Substitutions in an antibody Fv modelled against a DUF1971 protein

Target, a DUF1971 domain-containing protein from Alphaproteobacteria: MRNVLPDGVEKYAESPLFSEQTVPEKLISEHDLKAGVWGKLCVIDGTLEYHIPGGSHRSQLLKAGEYVVIEPQQVHFVKPVRNVQFKVEFYR

Starting Fv (heavy chain H: and light chain L:, each numbered sequentially): VH: EVQLVESGGGLVQPGGSLRLSCAASGFTFDRHAMNWVRQAPGKGLEWVGQISVSLAGGTTHYAESVKGRFTISRDDSKNSLYLQMNSLKTEDTAVYYCARFNYSPQGLDYWGQGTTVTVSS VL: DIVMTQTPLSLSVTPGQPASISCKSSQSLLDDLLFTNLNWVLQKPGQSPQRLIYEVDDRVSGVPDRFSGSGSGTDFTLKISRVEAEDVGVYYCMQYLNGITFGQGTKLEIK

Predicted starting complex, target first:
């Protein structure tokens, strides 16, 4: 999983804090970011799985204080595990 | 190849009931929210309702015009979507489409051919 | 309920000329993930509806580049730079922020 944003992108927005009860259906479904948009999935508390589906399916468990970088146009989804609080920061 | 095939349409009297089915193939059915959309003769598209992905609890949402009369259900083991229509009115006369909601890219990306429901005395 | 209002409801266009369709929503379509929940849908004569433009301005694969979407917040536009005979049909804007609502549709005909 990628954990470094490319040089030259800047944060332009962020989501509210999500919990298991407030996570949008989009995030637990397969989806992607537009071309040129990078994401930083930040776990604040609890645990969350980050998944890249497909023939070479990859997943990573994220704990409080951990993050992953979401590449443009990379299909992914999340799975809340336990008492999660998380947000997404957007860069371009 | 994604396919959605509606069935169960027909002629029914006002106050009657009818159950529509939509057979899905070519995709992971339980990972998609599913929708019913209708089109009255000579009119535009009208959303009827949605059933969410099974992981999100399979919750349903309805247009106000059908709330309390129509029920959407899904059977993921049979890759099937259903619409139970009760207390039918003449204004429910329409072609009923089954449509898949996708989040990559977002929208109703596959539609069936539709099944015709006629509510008439 | 989010109301979607399209104008015009009917267009008659000489082949090769541009067409433009306006869609206004009763509230912002921006969601908590900062996506704008607006699609354009085309229903050709005798066919089921099909998705044309997603997320305001992105063309579905196979849609010609003469189609373009634009807008933000509550105001959206679909443009066809040079109308062709195959473009006839009814165009709908569609919101999916809260439930799904279609505009009334814009019927495009060749003059």
């Amino acid at each position: 999983m990628r954990n470094v944003l490319p040089d030259g992108v800047e944060k332009y927005a962020e989501s509210p804090l999500f919990s298991e009860q407030t996570v949008p259906e989009k995030l637990i479904s397969e989806h992607d970011l537009k071309a040129g948009v990078w994401g930083k999935l930040c776990v604040i508390d609890g645990t969350l799985e980050y998944h890249i589906p497909g023939g070479s399916h990859r997943s990573q468990l994220l704990k409080a204080g951990e993050y992953v970088v979401i590449e443009p146009q990379q299909v992914h989804f999340v799975k809340p595990v336990r008492n999660v609080q998380f947000k997404v920061e957007f860069y371009r | 190849e994604v396919q959605l095939v509606e069935s169960g349409g027909g002629l029914v009297q006002p106050g009657g009931s009818l159950r529509l089915s939509c057979a899905a193939s070519g995709f992971t059915f339980d990972r998609h929210a599913m929708n019913w959309v209708r089109q009255a003769p000579g009119k535009g598209l009208e959303w009827v309702g949605q059933i969410s992905v099974s992981l999100a609890g399979g919750t349903t949402h309805y247009a106000e015009s059908v709330k309390g009369r129509f029920t959407i259900s899904r059977d993921d083991s049979k890759n099937s979507l259903y619409l139970q229509m009760n207390s039918l009115k003449t204004e429910d006369t329409a072609v009923y489409y089954c449509a898949r909601f996708n989040y990559s890219p977002q929208g109703l990306d596959y539609w069936g051919q539709g099944t015709t429901v006629t509510v008439s005395s | 309920d989010i109301v979607m209002t399209q104008t015009p409801l009917s267009l008659s266009v000489t082949p090769g000329q541009p067409a433009s369709i306006s869609c206004k929503s009763s509230q912002s379509l921006l969601d908590d993930l900062l996506f704008t929940n607006l699609n354009w849908v085309l229903q050709k004569p005798g066919q089921s509806p099909q998705r044309l433009i997603y997320e305001v301005d992105d063309r579905v694969s196979g849609v010609p580049d003469r189609f373009s979407g634009s807008g933000s917040g509550t105001d959206f536009t679909l443009k066809i730079s040079r109308v062709e005979a195959e473009d006839v049909g009814v165009y709908y804007c569609m919101q999916y922020l809260n439930g799904i609502t279609f505009g009334q549709g814009t019927k495009l005909e060749i003059k």

All structures and binding outcomes here were predicted computationally, not measured.

1. In H:L55R/L:L97K, the original H:Leu55 had grazed target Ile28, while L:Leu97 had no stable contact. The pair was predicted to be harmless but brought no gain, so the starting design remained the baseline. H:Arg55 hydrogen-bonded to the target Ile28 backbone and met target Phe77, to no evident benefit; L:Lys97 stayed unengaged.

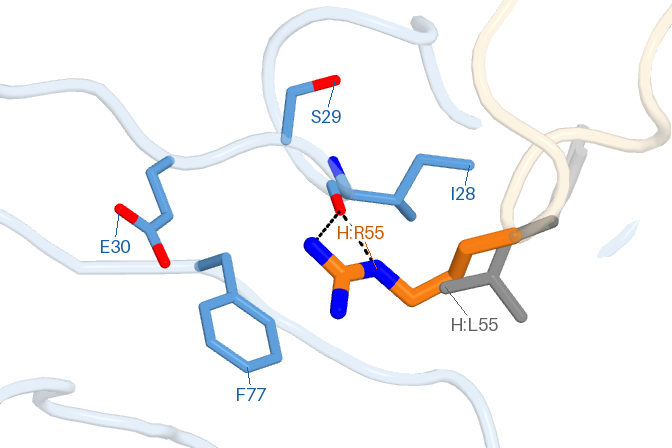
H:L55R near target Ile28 and Phe77, with the old side chain gray, the new one orange and target residues blue. Each close-up shows one of several predicted models, with close polar atoms joined by dashes; only those that persist from model to model count as bonds in the text.

2. H:A56W/H:Y103W/H:Q106W replaced an alanine against target Glu25, a tyrosine spanning target Glu25, Lys26, Ser29 and His31, and a glutamine against Lys26. The variant was inferior by the score and was dropped. H:Trp56 shifted to target Ile28, while the other tryptophans kept their predecessors' partners, H:Trp103 adding a hydrogen bond to Ser29. These contacts did not explain the loss.

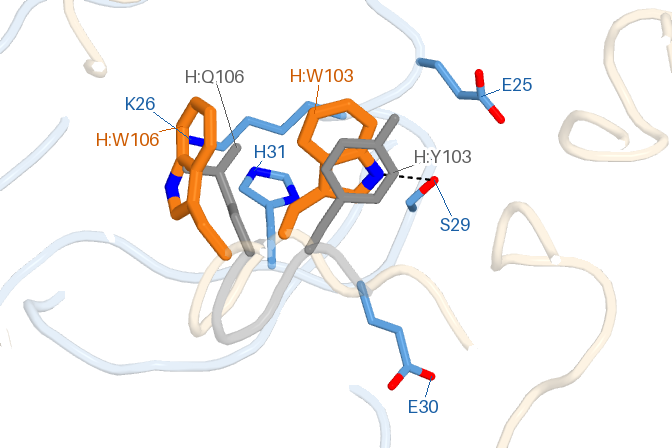
H:Y103W/H:Q106W with target Glu25, Lys26, Ser29 and His31.

3. Before H:N102S/H:S104D/L:L33F, H:Asn102 brushed target Glu30, H:Ser104 touched target His31, and L:Leu33 lay among target Phe18, Pro24, Lys26 and Leu27. A large predicted loss left the baseline unchanged. No reliable binding arrangement emerged; the phenyl ring may have fitted poorly in leucine's largely hydrophobic site, but its effect was not isolated.

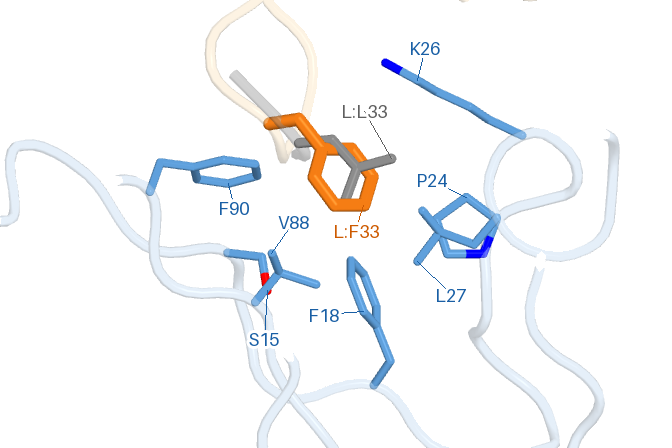
L:L33F among target Phe18, Pro24, Lys26, Leu27 and Phe90.

4. H:N102H/H:S104F/L:D32M altered the same heavy-chain neighbours of target Glu30 and His31, plus an aspartate against target Pro16 and Phe18. It was predicted to impair binding and was not retained. H:His102 made no lasting contact, and L:Met32 kept the aspartate's partners. H:Phe104 reached target His31, Asp32 and Val75 while H:Tyr103 lost His31, suggesting competition for space.

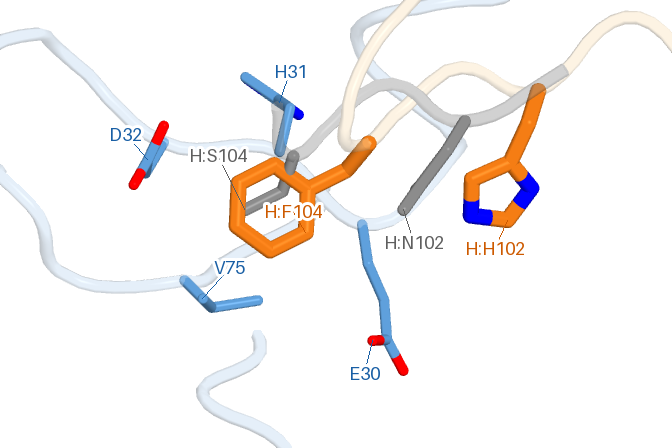
H:N102H/H:S104F beside target Glu30, His31, Asp32 and Val75.

5. H:Y103H/H:S104G exchanged the tyrosine lying across target Glu25, Lys26, Ser29 and His31, and the serine beside His31. Predicted binding diminished, and the baseline stood. H:His103 hydrogen-bonded to Glu25 but lost His31, which H:Gly104 only skimmed. Reduced coverage there, with a lost salt bridge to target Lys34, may have outweighed new hydrogen bonds from CDR-H1.

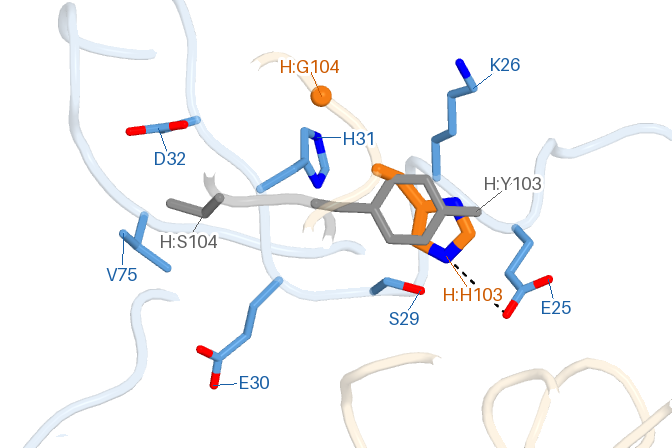
H:Y103H/H:S104G with target Glu25, Lys26, Ser29 and His31.

6. H:Y103K/H:S104N/L:L33F changed both residues touching target His31, along with the leucine against target Phe18 and Leu27. The combination was predicted to be very harmful and was discarded. The complex could not be modelled confidently, as in variant 3; this cast suspicion on the shared L:L33F, although both variants also replaced H:Ser104.

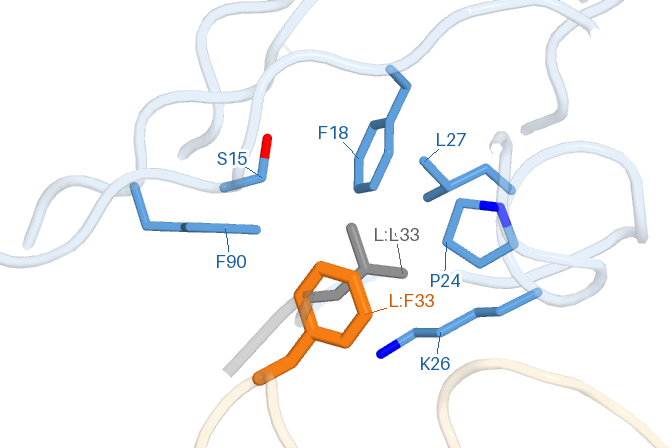
L:L33F near target Phe18, Pro24, Lys26 and Leu27.

7. H:A33S/H:V53I/H:L55R involved two marginal contacts, H:Ala33 with target Glu25 and H:Leu55 with target Ile28, and a valine holding Glu25 through packing and a backbone hydrogen bond. Superior by the score, it became the baseline. H:Arg55 rested against Ile28 and hydrogen-bonded to its backbone, whereas H:Ser33 and H:Ile53 only brushed the target. Since arginine had made that bond without a gain in variant 1, the cause remained unclear.

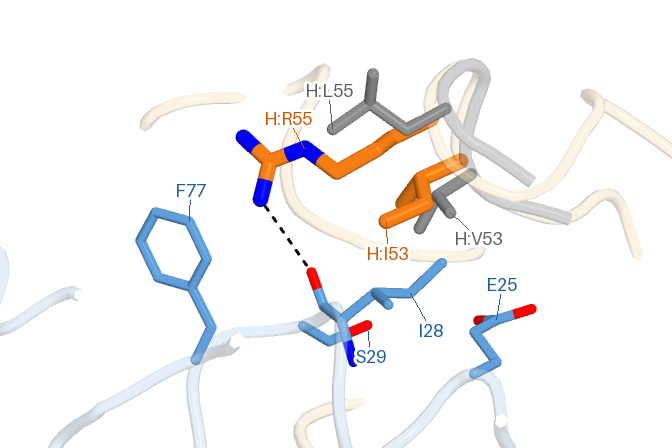
H:V53I/H:L55R beside target Glu25, Ile28, Ser29 and Phe77.

8. H:I53N/H:A56K replaced an isoleucine lightly touching target Glu25 and Ser29 and the alanine against Glu25. The result was a predicted loss, and neither substitution was kept. H:Asn53 remained peripheral, while H:Lys56 contacted target Glu25 and Ile28 and hydrogen-bonded to the target Val23 backbone. Together with variant 2, this hinted that H:56 suits a small residue.

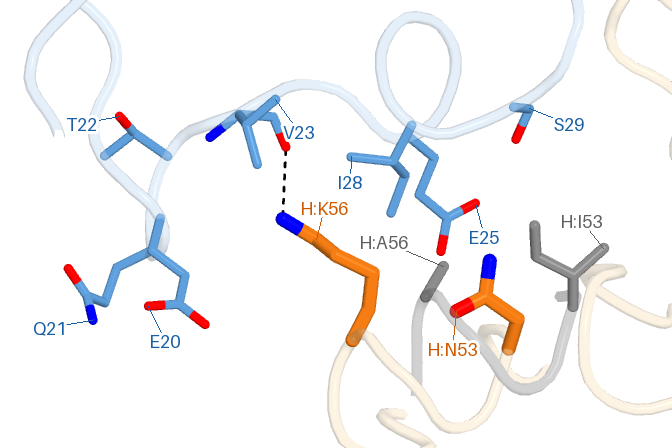
H:I53N/H:A56K with target Val23, Glu25 and Ile28.

9. Before H:Q106E/L:E55W, H:Gln106 leaned on target Lys26, and L:Glu55 formed salt bridges with target Lys26 and Lys34. The pair was predicted to boost binding and was carried forward. H:Glu106 now paired with Lys26, while L:Trp55 covered target Leu33 and Lys34, and L:Phe35 moved from Lys26 to target Leu33. Adding hydrophobic contact while preserving an acidic partner for Lys26 plausibly helped, though neither substitution was tested alone.

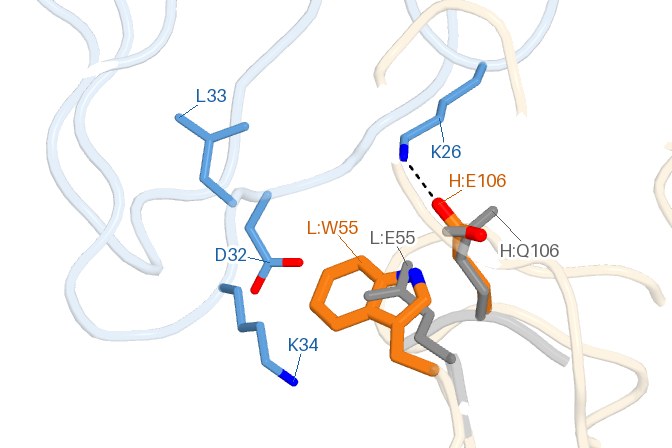
H:Q106E/L:E55W with target Lys26, Leu33 and Lys34.

10. H:Y103N/H:S104H/L:D32S replaced the broadly contacting tyrosine, by now hydrogen-bonded to target Glu25, the serine on target His31, and the aspartate on target Pro16 and Phe18. It was far inferior by the score and was set aside. H:Asn103 retained only target Lys26 and His31, and L:Ser32 only Pro16. Wider contacts from H:His104 and a new salt bridge from L:Asp31 to Lys26 apparently could not compensate.

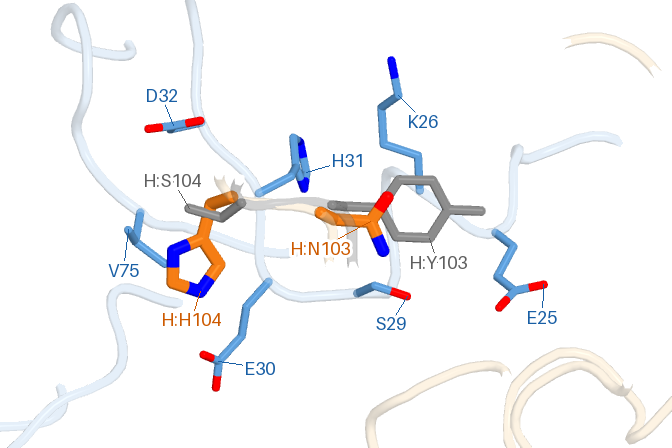
H:Y103N/H:S104H near target Glu25, Lys26, Glu30, His31 and Val75.

11. H:R31S/L:L34N removed an arginine salt-bridged to target Glu30 and a leucine against target Ala13 and Phe90. Binding was predicted to improve, making this the baseline. H:Ser31 merely grazed target Ser29, L:Asn34 kept only Ala13, and L:Asp32 lost target Phe18. The sparser contacts offered no explanation for the gain.

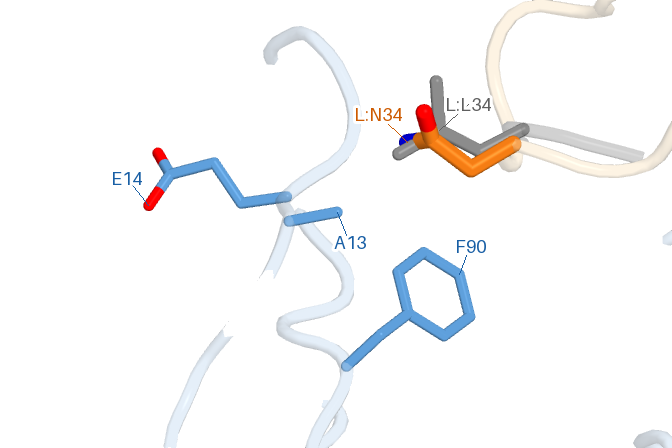
L:L34N beside target Ala13, Glu14 and Phe90.

12. H:S31R/H:E106Y reverted the serine near target Ser29 and replaced the glutamate paired with target Lys26. Predicted binding was sharply diminished, so the baseline held. The Fv could not be placed reliably. Because earlier baselines had tolerated H:Arg31, replacing the glutamate with a bulky, neutral ring was the likelier cause.

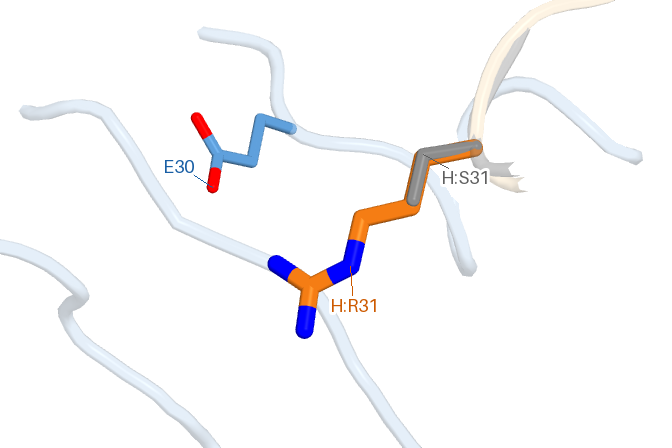
H:S31R near target Glu30, with the variant superimposed on the baseline pose.

13. H:S31R/H:E106Y/L:N98D repeated those changes beside target Ser29 and Lys26 and also altered L:Asn98, which lacked a stable contact. This variant was predicted to impair binding severely and was rejected. Again no dependable structure resulted, suggesting that an acid added in CDR-L3 could not stand in for H:Glu106.

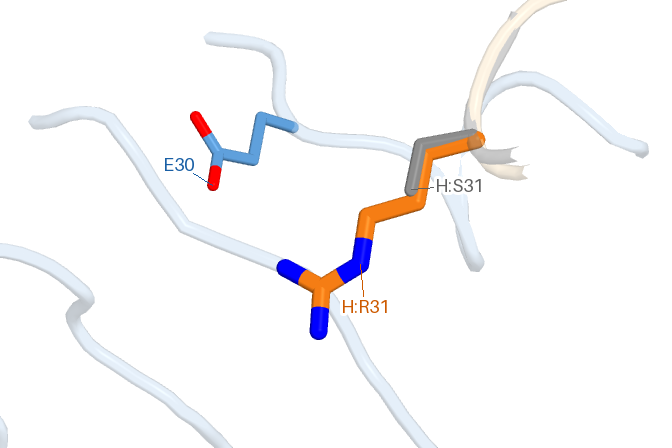
H:S31R and target Glu30, with this variant overlaid on the baseline pose.

14. H:N102D/H:E106Y/L:N37D exchanged two asparagines without persistent contacts and the glutamate partner of target Lys26. The predicted loss was large, and the baseline was kept. H:Asp102 remained unengaged, H:Tyr106 lay against Lys26, and L:Asp37 took over the salt bridge. However, H:Ser33 and H:Ile53 lost hydrogen bonds they had by then formed with target Glu25, possibly reflecting a shifted fit.

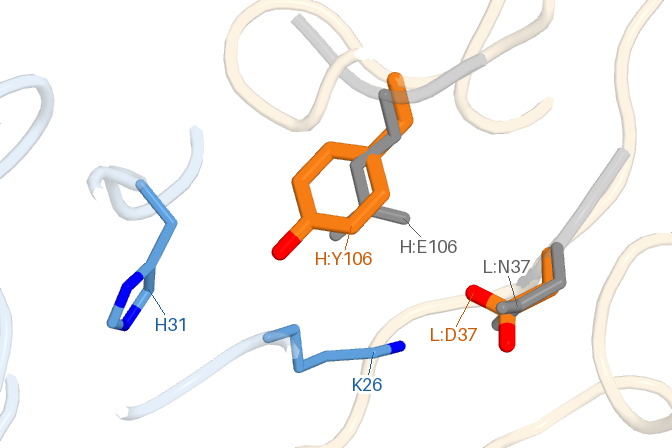
H:E106Y/L:N37D with target Lys26 and His31.

15. In H:E106Y/L:N34L/L:N37D, the outgoing H:Glu106 had paired with target Lys26, L:Asn34 had touched target Ala13, and L:Asn37 had no regular partner. The variant was predicted to be strongly harmful and was not adopted. L:Leu34 regained target Phe90, H:Tyr106 touched Lys26 and L:Asp37 salt-bridged it, but the same hydrogen bonds to target Glu25 disappeared. The position of the acid therefore seemed to matter, although tyrosine's bulk could also have been responsible.

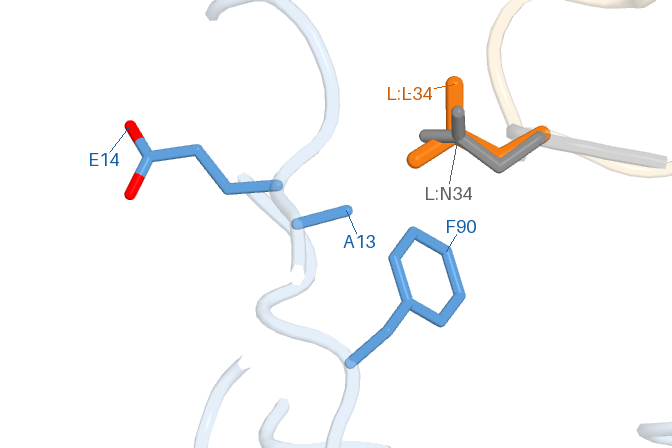
L:N34L beside target Ala13, Glu14 and Phe90.

The best design was variant 11, far superior to the start by the score and with a confidently predicted interface. It carried H:R31S/H:A33S/H:V53I/H:L55R/H:Q106E/L:L34N/L:E55W.

Final Fv: VH: EVQLVESGGGLVQPGGSLRLSCAASGFTFDSHSMNWVRQAPGKGLEWVGQISISRAGGTTHYAESVKGRFTISRDDSKNSLYLQMNSLKTEDTAVYYCARFNYSPEGLDYWGQGTTVTVSS VL: DIVMTQTPLSLSVTPGQPASISCKSSQSLLDDLNFTNLNWVLQKPGQSPQRLIYWVDDRVSGVPDRFSGSGSGTDFTLKISRVEAEDVGVYYCMQYLNGITFGQGTKLEIK

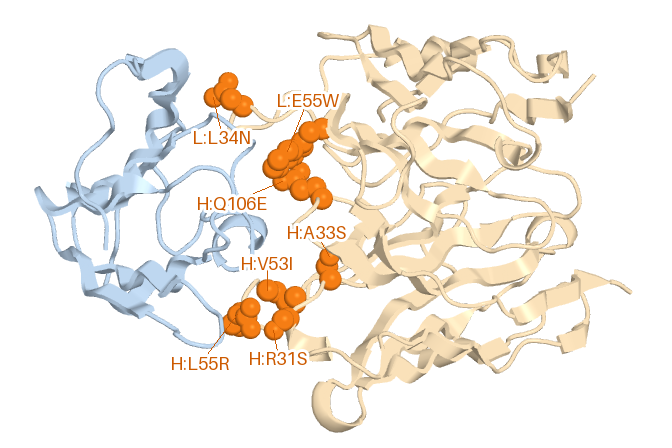
The final complex, with the target pale blue, the binder pale orange and side chains differing from the start as orange spheres.

Overall, the predictions favored a binder that gripped the target from Glu25 to Lys34 and offered acids to both lysines: H:Glu106 for Lys26, and L:Asp57 and L:Asp58 for Lys34. Target Glu25 took hydrogen bonds from H:Ser33, H:Tyr103 and the H:Ile53 backbone, while H:Arg55 bonded to the target Ile28 backbone. Aromatic L:Phe35 and L:Trp55 covered target Leu33 and Lys34, and aliphatic L:Leu33 sat against target Phe18, Leu27 and Phe90.

The predictions also favored keeping H:Tyr103 and the small, polar H:Ser104 over target His31. They disfavored variants that replaced either residue, enlarged H:Ala56, or put an aromatic ring at H:106 or L:33, even where contacts were added. Because substitutions always came in groups, these preferences for individual positions remain inferences.